Q: A phenylalanine in one helix of DNA recombination-mediator protein A, from Frankia, lies at the site where a 67-residue minibinder is modelled.
The target sequence, possibly a single domain, is: MVIVGVTGHRGLTGDQARYVAAQARRLLTPLADTGFAGITCLAEGADTVFADVVLALGGRLISVIPSDGYRDFQPAAHRRDFDRLLRCSAEVRRQDRPAPDLASLMAASRALVDASDRIIAVWDGLPARGYGGTADVVDYARLRRRPVQIIWPAGAVRRPAGPGAEAGRPPPAG
The starting binder is: GEIEIYIYIDEENEEGEKSIYIYIYDPETGSWEDYRGPKDYFLKFLKSIIKYYKEKYKNVKIYVKRI

Folding the sequences together gives this model.
Amino acid sequence: MVIVGVTGHRGLTGDQARYVAAQARRLLTPLADTGFAGITCLAEGADTVFADVVLALGGRLISVIPSDGYRDFQPAAHRRDFDRLLRCSAEVRRQDRPAPDLASLMAASRALVDASDRIIAVWDGLPARGYGGTADVVDYARLRRRPVQIIWPAGAVRRPAGPGAEAGRPPPAG
Amino acid sequence: GEIEIYIYIDEENEEGEKSIYIYIYDPETGSWEDYRGPKDYFLKFLKSIIKYYKEKYKNVKIYVKRI
Repeated sequence: MVIVGVTGHRGLTGDQARYVAAQARRLLTPLADTGFAGITCLAEGADTVFADVVLALGGRLISVIPSDGYRDFQPAAHRRDFDRLLRCSAEVRRQDRPAPDLASLMAASRALVDASDRIIAVWDGLPARGYGGTADVVDYARLRRRPVQIIWPAGAVRRPAGPGAEAGRPPPAG
Repeated sequence: GEIEIYIYIDEENEEGEKSIYIYIYDPETGSWEDYRGPKDYFLKFLKSIIKYYKEKYKNVKIYVKRI
């Protein structure tokens, strides 16, 4: 059974989410006849879009829970989707860690990559500078010699999901 | 290098939950990452982020704003 892991941005616009769903469906459909699993940490954005596509194609959903308290760590707006996807998971892999911190999240991402035959990355392509996130997970996947397939709409600009999109010192889009 | 960390604090949402939004920006590359969630969990998470970036970067600028 092929295991496909996902990493990707949490802040997706509706158009970006639809594009990601369409591209994930294209990449996963060839696996549906022989059976496959999708593995994810059930975060908002890329993880959720990917998980829904896996389920729609009849794949097995595997969730990785980085620590105790991870559900309540999620934004309130995401908890309904988180709970639904957790219930739909054929397997739940829980790390023995007491709190959701950066180390727990990174360890879960590494465990996800190690369990995967290939990775789908919902990623704008900006390089890692050691600050964590999608780029770091892609770097790890490449270190572990896992094929990485990148999904990102051409010309799309990723925007922060929260108040930083309009406030503070947001950079020029990228 | 330099990293900018923006911390936005929402004192109470409609459900009475205090939340924190963290926006991490690298002005040299334009790369960024963000996180949002409940304040109680995010104070510990924020400490882990600040520790990580201060170990990796010469300059880390931190901005806090209530919203």
How are mutations in this binder judged?

A: Each variant is compared with the template, the best design so far. All structures and binding outcomes here are computer predictions, not measurements.

Q: Would F45D be a gain or a loss for binding?

A: A large predicted loss. In the binder's helix, F45 rests against target F73, D101, L102 and L105. With aspartate there, the binder cannot be placed reliably. A short, charged side chain probably suits neither this largely hydrophobic patch nor the acidic D101.

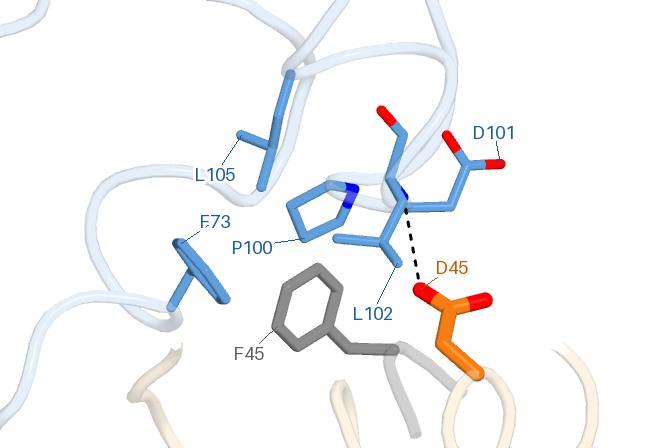
F45D near target F73, D101, L102 and L105, with the old side chain gray, the new one orange and target residues blue. Here and below, any dashes link polar atoms that lie close in one sampled model; only those that persist from model to model count as bonds in the text.

Q: Does S31F impair binding?

A: Yes, predicted binding is impaired. S31, on the binder's third strand, hydrogen-bonds to the backbone of target P127. Phenylalanine cannot make that bond and only grazes target Y131 and G132, apparently a poor exchange.

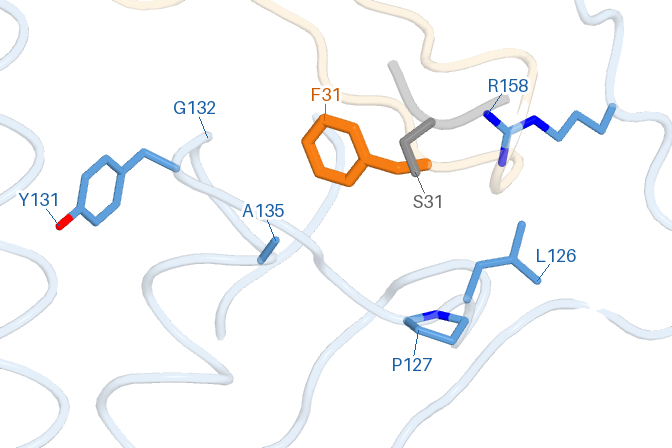
S31F with target P127, Y131 and G132.

Q: Could S31N cost the binder some of its grip?

A: No, the predicted grip tightens. Asparagine keeps the bond to target P127, adds hydrogen bonds to the L126 backbone and to R158, and nestles against L126 and P127. Its amide can both donate and accept hydrogen bonds, which seems to suit this loop. S31N enters the template.

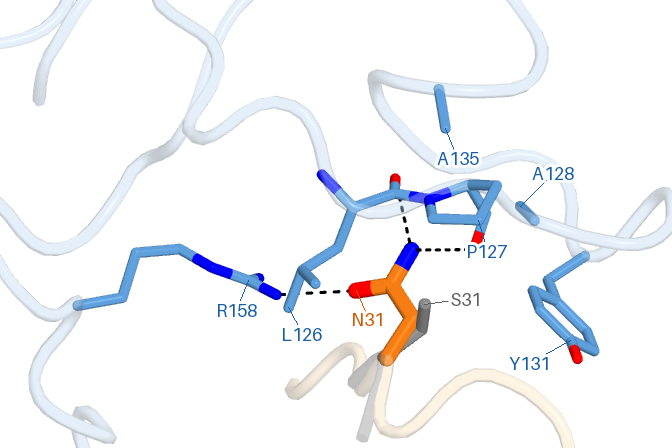
S31N with target L126, P127 and R158.

Q: Is Y23K harmful or helpful?

A: Harmful, the prediction suggests. On the binder's second strand, Y23 lies against target A165 and P171 and hydrogen-bonds to the R169 backbone. Lysine instead bonds to the G168 backbone and touches P170, while binder Y41 loses target G69. In this pose, a flexible chain may cover the proline-rich tail less well than a ring.

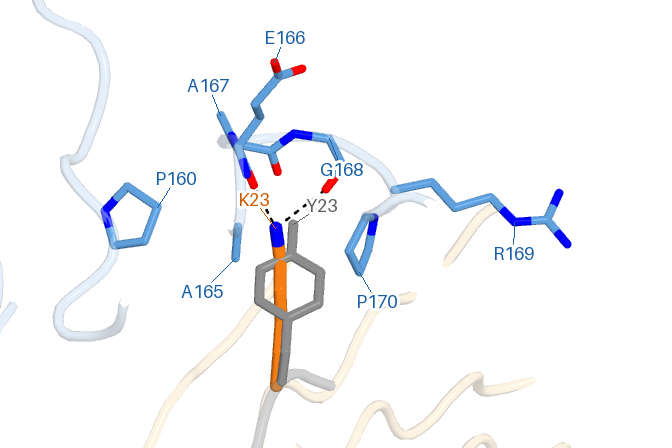
Y23K with target A165, G168, R169 and P170.

Q: Is the Y25E variant a stronger binder than the template?

A: No, it is predicted to be weaker. Y25, on the same strand, leans on target P170, whereas glutamate finds no lasting partner. Binder N31 also loses its bonds to target L126 and R158, so the ring may help position that part of the binder.

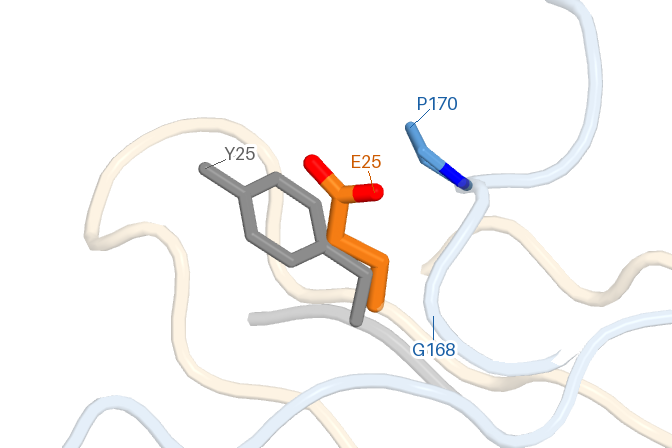
Y25E with target G168 and P170.

Q: Does Y21F leave the target bound more firmly?

A: No, far less firmly, as modelled. Y21, also on the second strand, covers target A161, G162 and P163. Phenylalanine keeps the latter two, and binder Y52 loses target G130. Only a hydroxyl is removed, and these modest changes do not explain so large a drop.

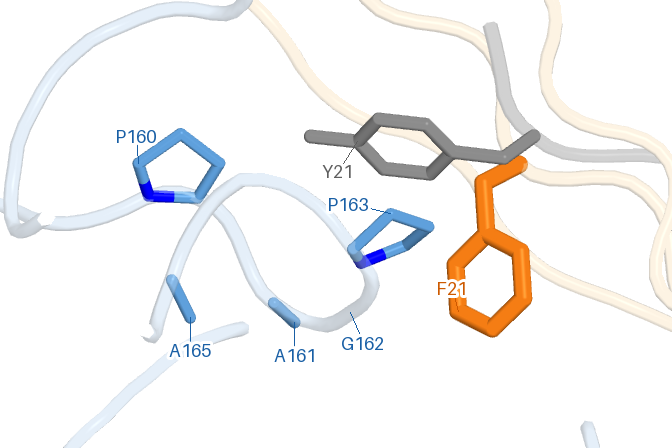
Y21F with target A161, G162 and P163.

Q: Would P38L be a gain or a loss?

A: A large loss is predicted. P38, at the end of the binder's third strand, sits against target F73. Leucine touches R79 instead, and binder Y41 loses F73 too. The compact, rigid proline probably helps seat the neighbouring helix on that ring.

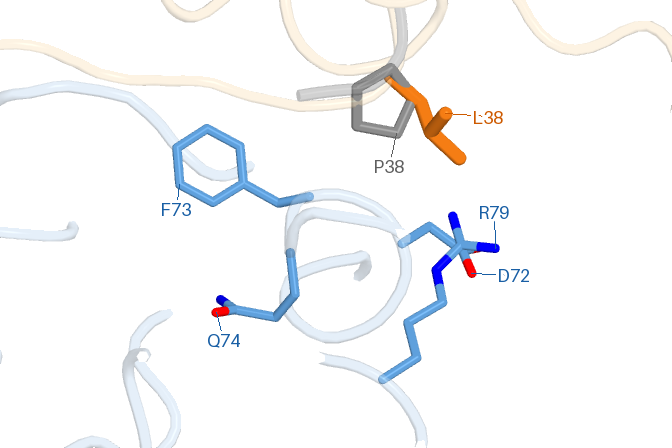
P38L with target F73 and R79.

Q: Do Y23K and K58P together impair binding?

A: No, they improve predicted binding. K23 gives up the tyrosine's contacts and merely brushes target R159 and E166, while binder loop position 58 has no steady partner before or after. The binder shifts, bringing its I3 to target R129 and its E17 to A76, and drawing its Y21 off G162 and P163. Since Y23K alone is unfavorable, proline makes the difference here, perhaps by stiffening the loop, though it is not tested on its own. Both mutations join the template.

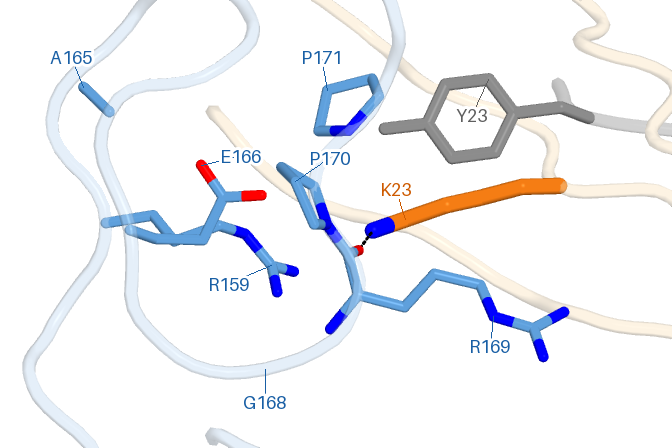
Y23K with target R159, E166 and R169.

Q: Could Y21W with W32Q cost some grip?

A: Yes, the modelled grip loosens greatly. In the template, Y21 now touches target R169, and W32, on the third strand, lies against target H9 and W152. The variant has no dependable placement. Added bulk at 21 or the lost ring at 32 could be responsible, and the two cannot be separated.

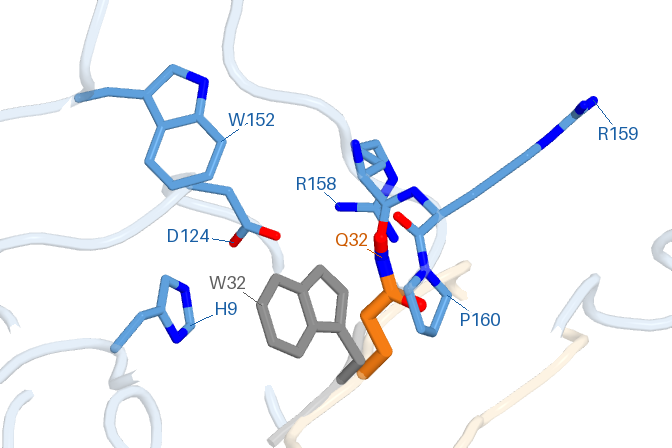
W32Q with target H9, W152 and R158.

Q: Is E12L with Y53F harmful or helpful?

A: Very harmful, by prediction. E12, on the binder's first strand, forms a salt bridge with target R169, while leucine has no regular partner. In the helix, Y53 touches target G130 and Y131, and phenylalanine keeps only Y131. The binder shifts and its N31 loses a hydrogen bond to target W123. Both mutations remove polar groups, and either might matter.

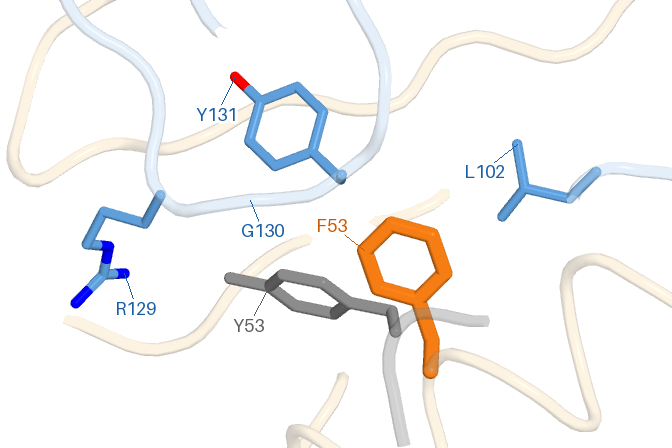
Y53F with target G130 and Y131.

Q: Is the E11L variant a stronger binder?

A: No, it is expected to be much weaker. E11, on the first strand, has no steady contact with the target, yet with leucine there no trustworthy complex emerges. The contacts offer no explanation.

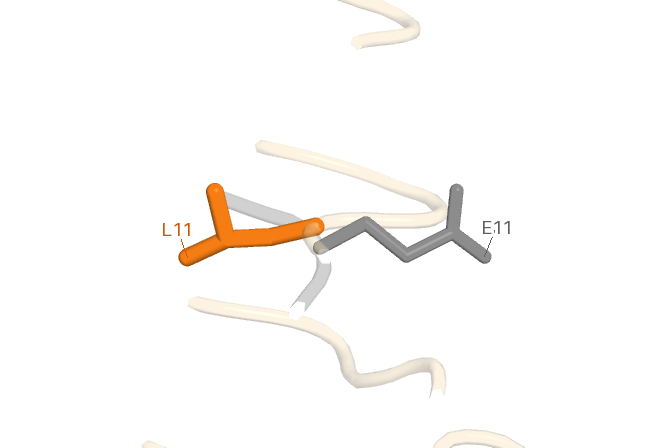
E11L laid onto the template's pose, with no target residue close enough to be drawn.

Q: Does E28R leave the target bound more firmly?

A: Yes, more firmly, as predicted. E28, in the loop between the binder's second and third strands, forms a salt bridge with target R129. Arginine instead lies against target Y131 and hydrogen-bonds to it. Binder N31 gains a bond to the R129 backbone and binder E33 one to target H9, although binder E17 leaves target A76. Arginine's flat, charged tip suits an aromatic neighbour, and the new arrangement seems to outweigh the lost bridge. E28R is carried forward.

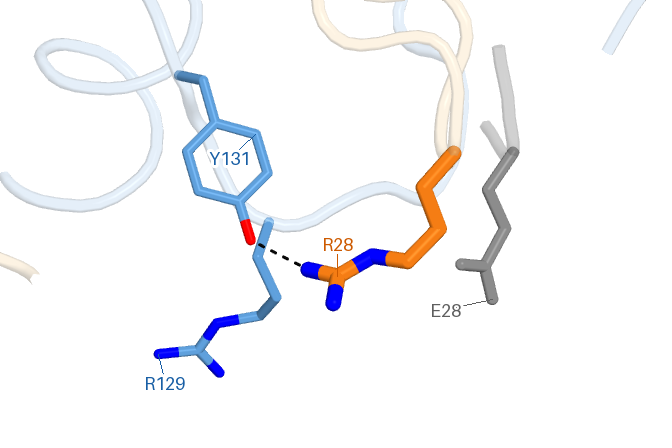
E28R with target R129 and Y131.

Q: Would T29D be a gain or a loss?

A: A predicted loss. T29, in the same loop, only skims target L126 and R129. Aspartate makes a salt bridge with R129, but binder R28 ends up close to that like charge. Binder N31 loses its bond to the R129 backbone, and binder I3 loses target Y131. The bridge apparently costs more than it brings.

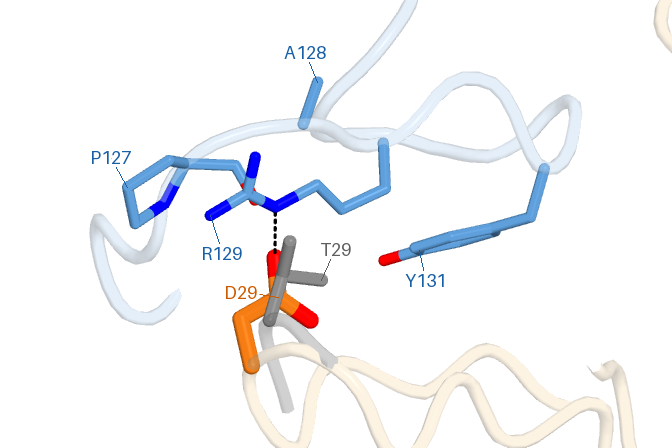
T29D with target R129 and Y131.

Q: Do Y52E and I67K together impair binding?

A: Yes, predicted binding is severely impaired. Y52, in the helix, rests on target L102, A103 and M106, while the binder's terminal I67 has no steady partner. The variant cannot be positioned with confidence. A charge on that hydrophobic surface is the likelier cause, but neither mutation is tested alone.

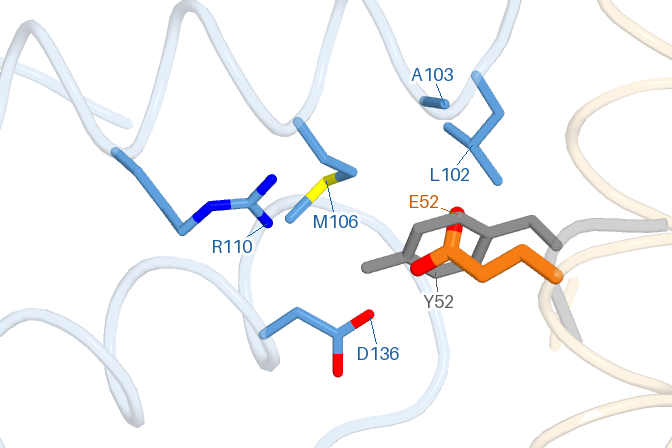
Y52E with target L102, A103 and M106.

Q: Could E15Y cost the binder some grip?

A: Yes, the predicted grip loosens sharply. E15, in the loop after the first strand, touches target A77. Tyrosine reaches A76 as well, but the binder shifts. Its E14 loses target P75 and A76, its N31 loses the R129 backbone, and its R28 approaches R129's positive charge. The ring may be too bulky for the template's pose.

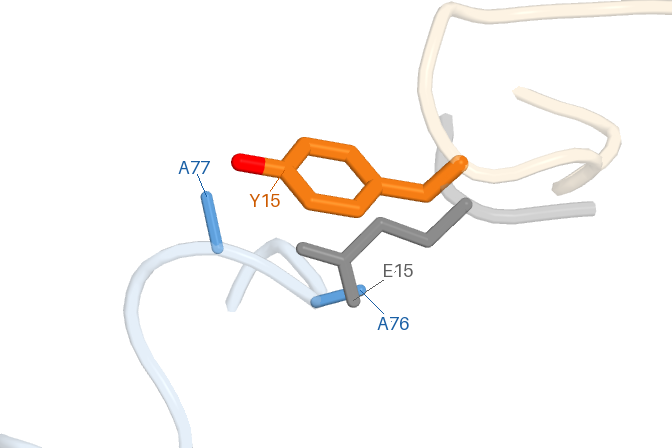
E15Y with target A76 and A77.

Q: Which design is best overall?

A: The one carrying Y23K, E28R, S31N and K58P. It is predicted to bind far better than the start, with a confidently modelled interface.
Its sequence is: GEIEIYIYIDEENEEGEKSIYIKIYDPRTGNWEDYRGPKDYFLKFLKSIIKYYKEKYPNVKIYVKRI

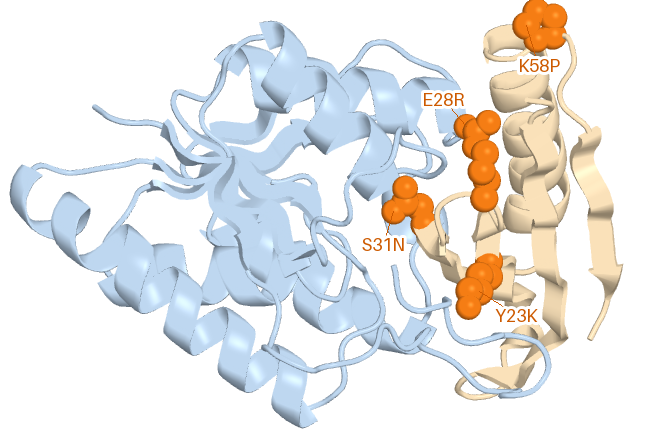
The final complex, with the target pale blue, the binder pale orange and side chains that differ from the start as orange spheres.

Q: What does this target want from a binder?

A: The predictions favor an aromatic helix face over its hydrophobic patch. Binder P38, Y41, F42 and F45 gather around target F73, while F45, I49, Y52 and Y53 cover L102.

They also favor hydrogen-bonding side chains along the target's loops: asparagine at binder 31 for the R129 backbone, and arginine at 28 for Y131. In the final model, binder E33 pairs with target R10, E17 with R79, R36 with E44 and K56 with D136, though these salt bridges are not tested individually. Tyrosine is preferred at binder 21 and 25, and lysine at 23 is favored only alongside proline at 58.

The predictions argue against charge facing the hydrophobic patch, bulky rings at binder 15 or 31, and leucine at 11 or 38. They also disfavor aspartate at binder 29, whose salt bridge to target R129 comes at the expense of the contacts around it.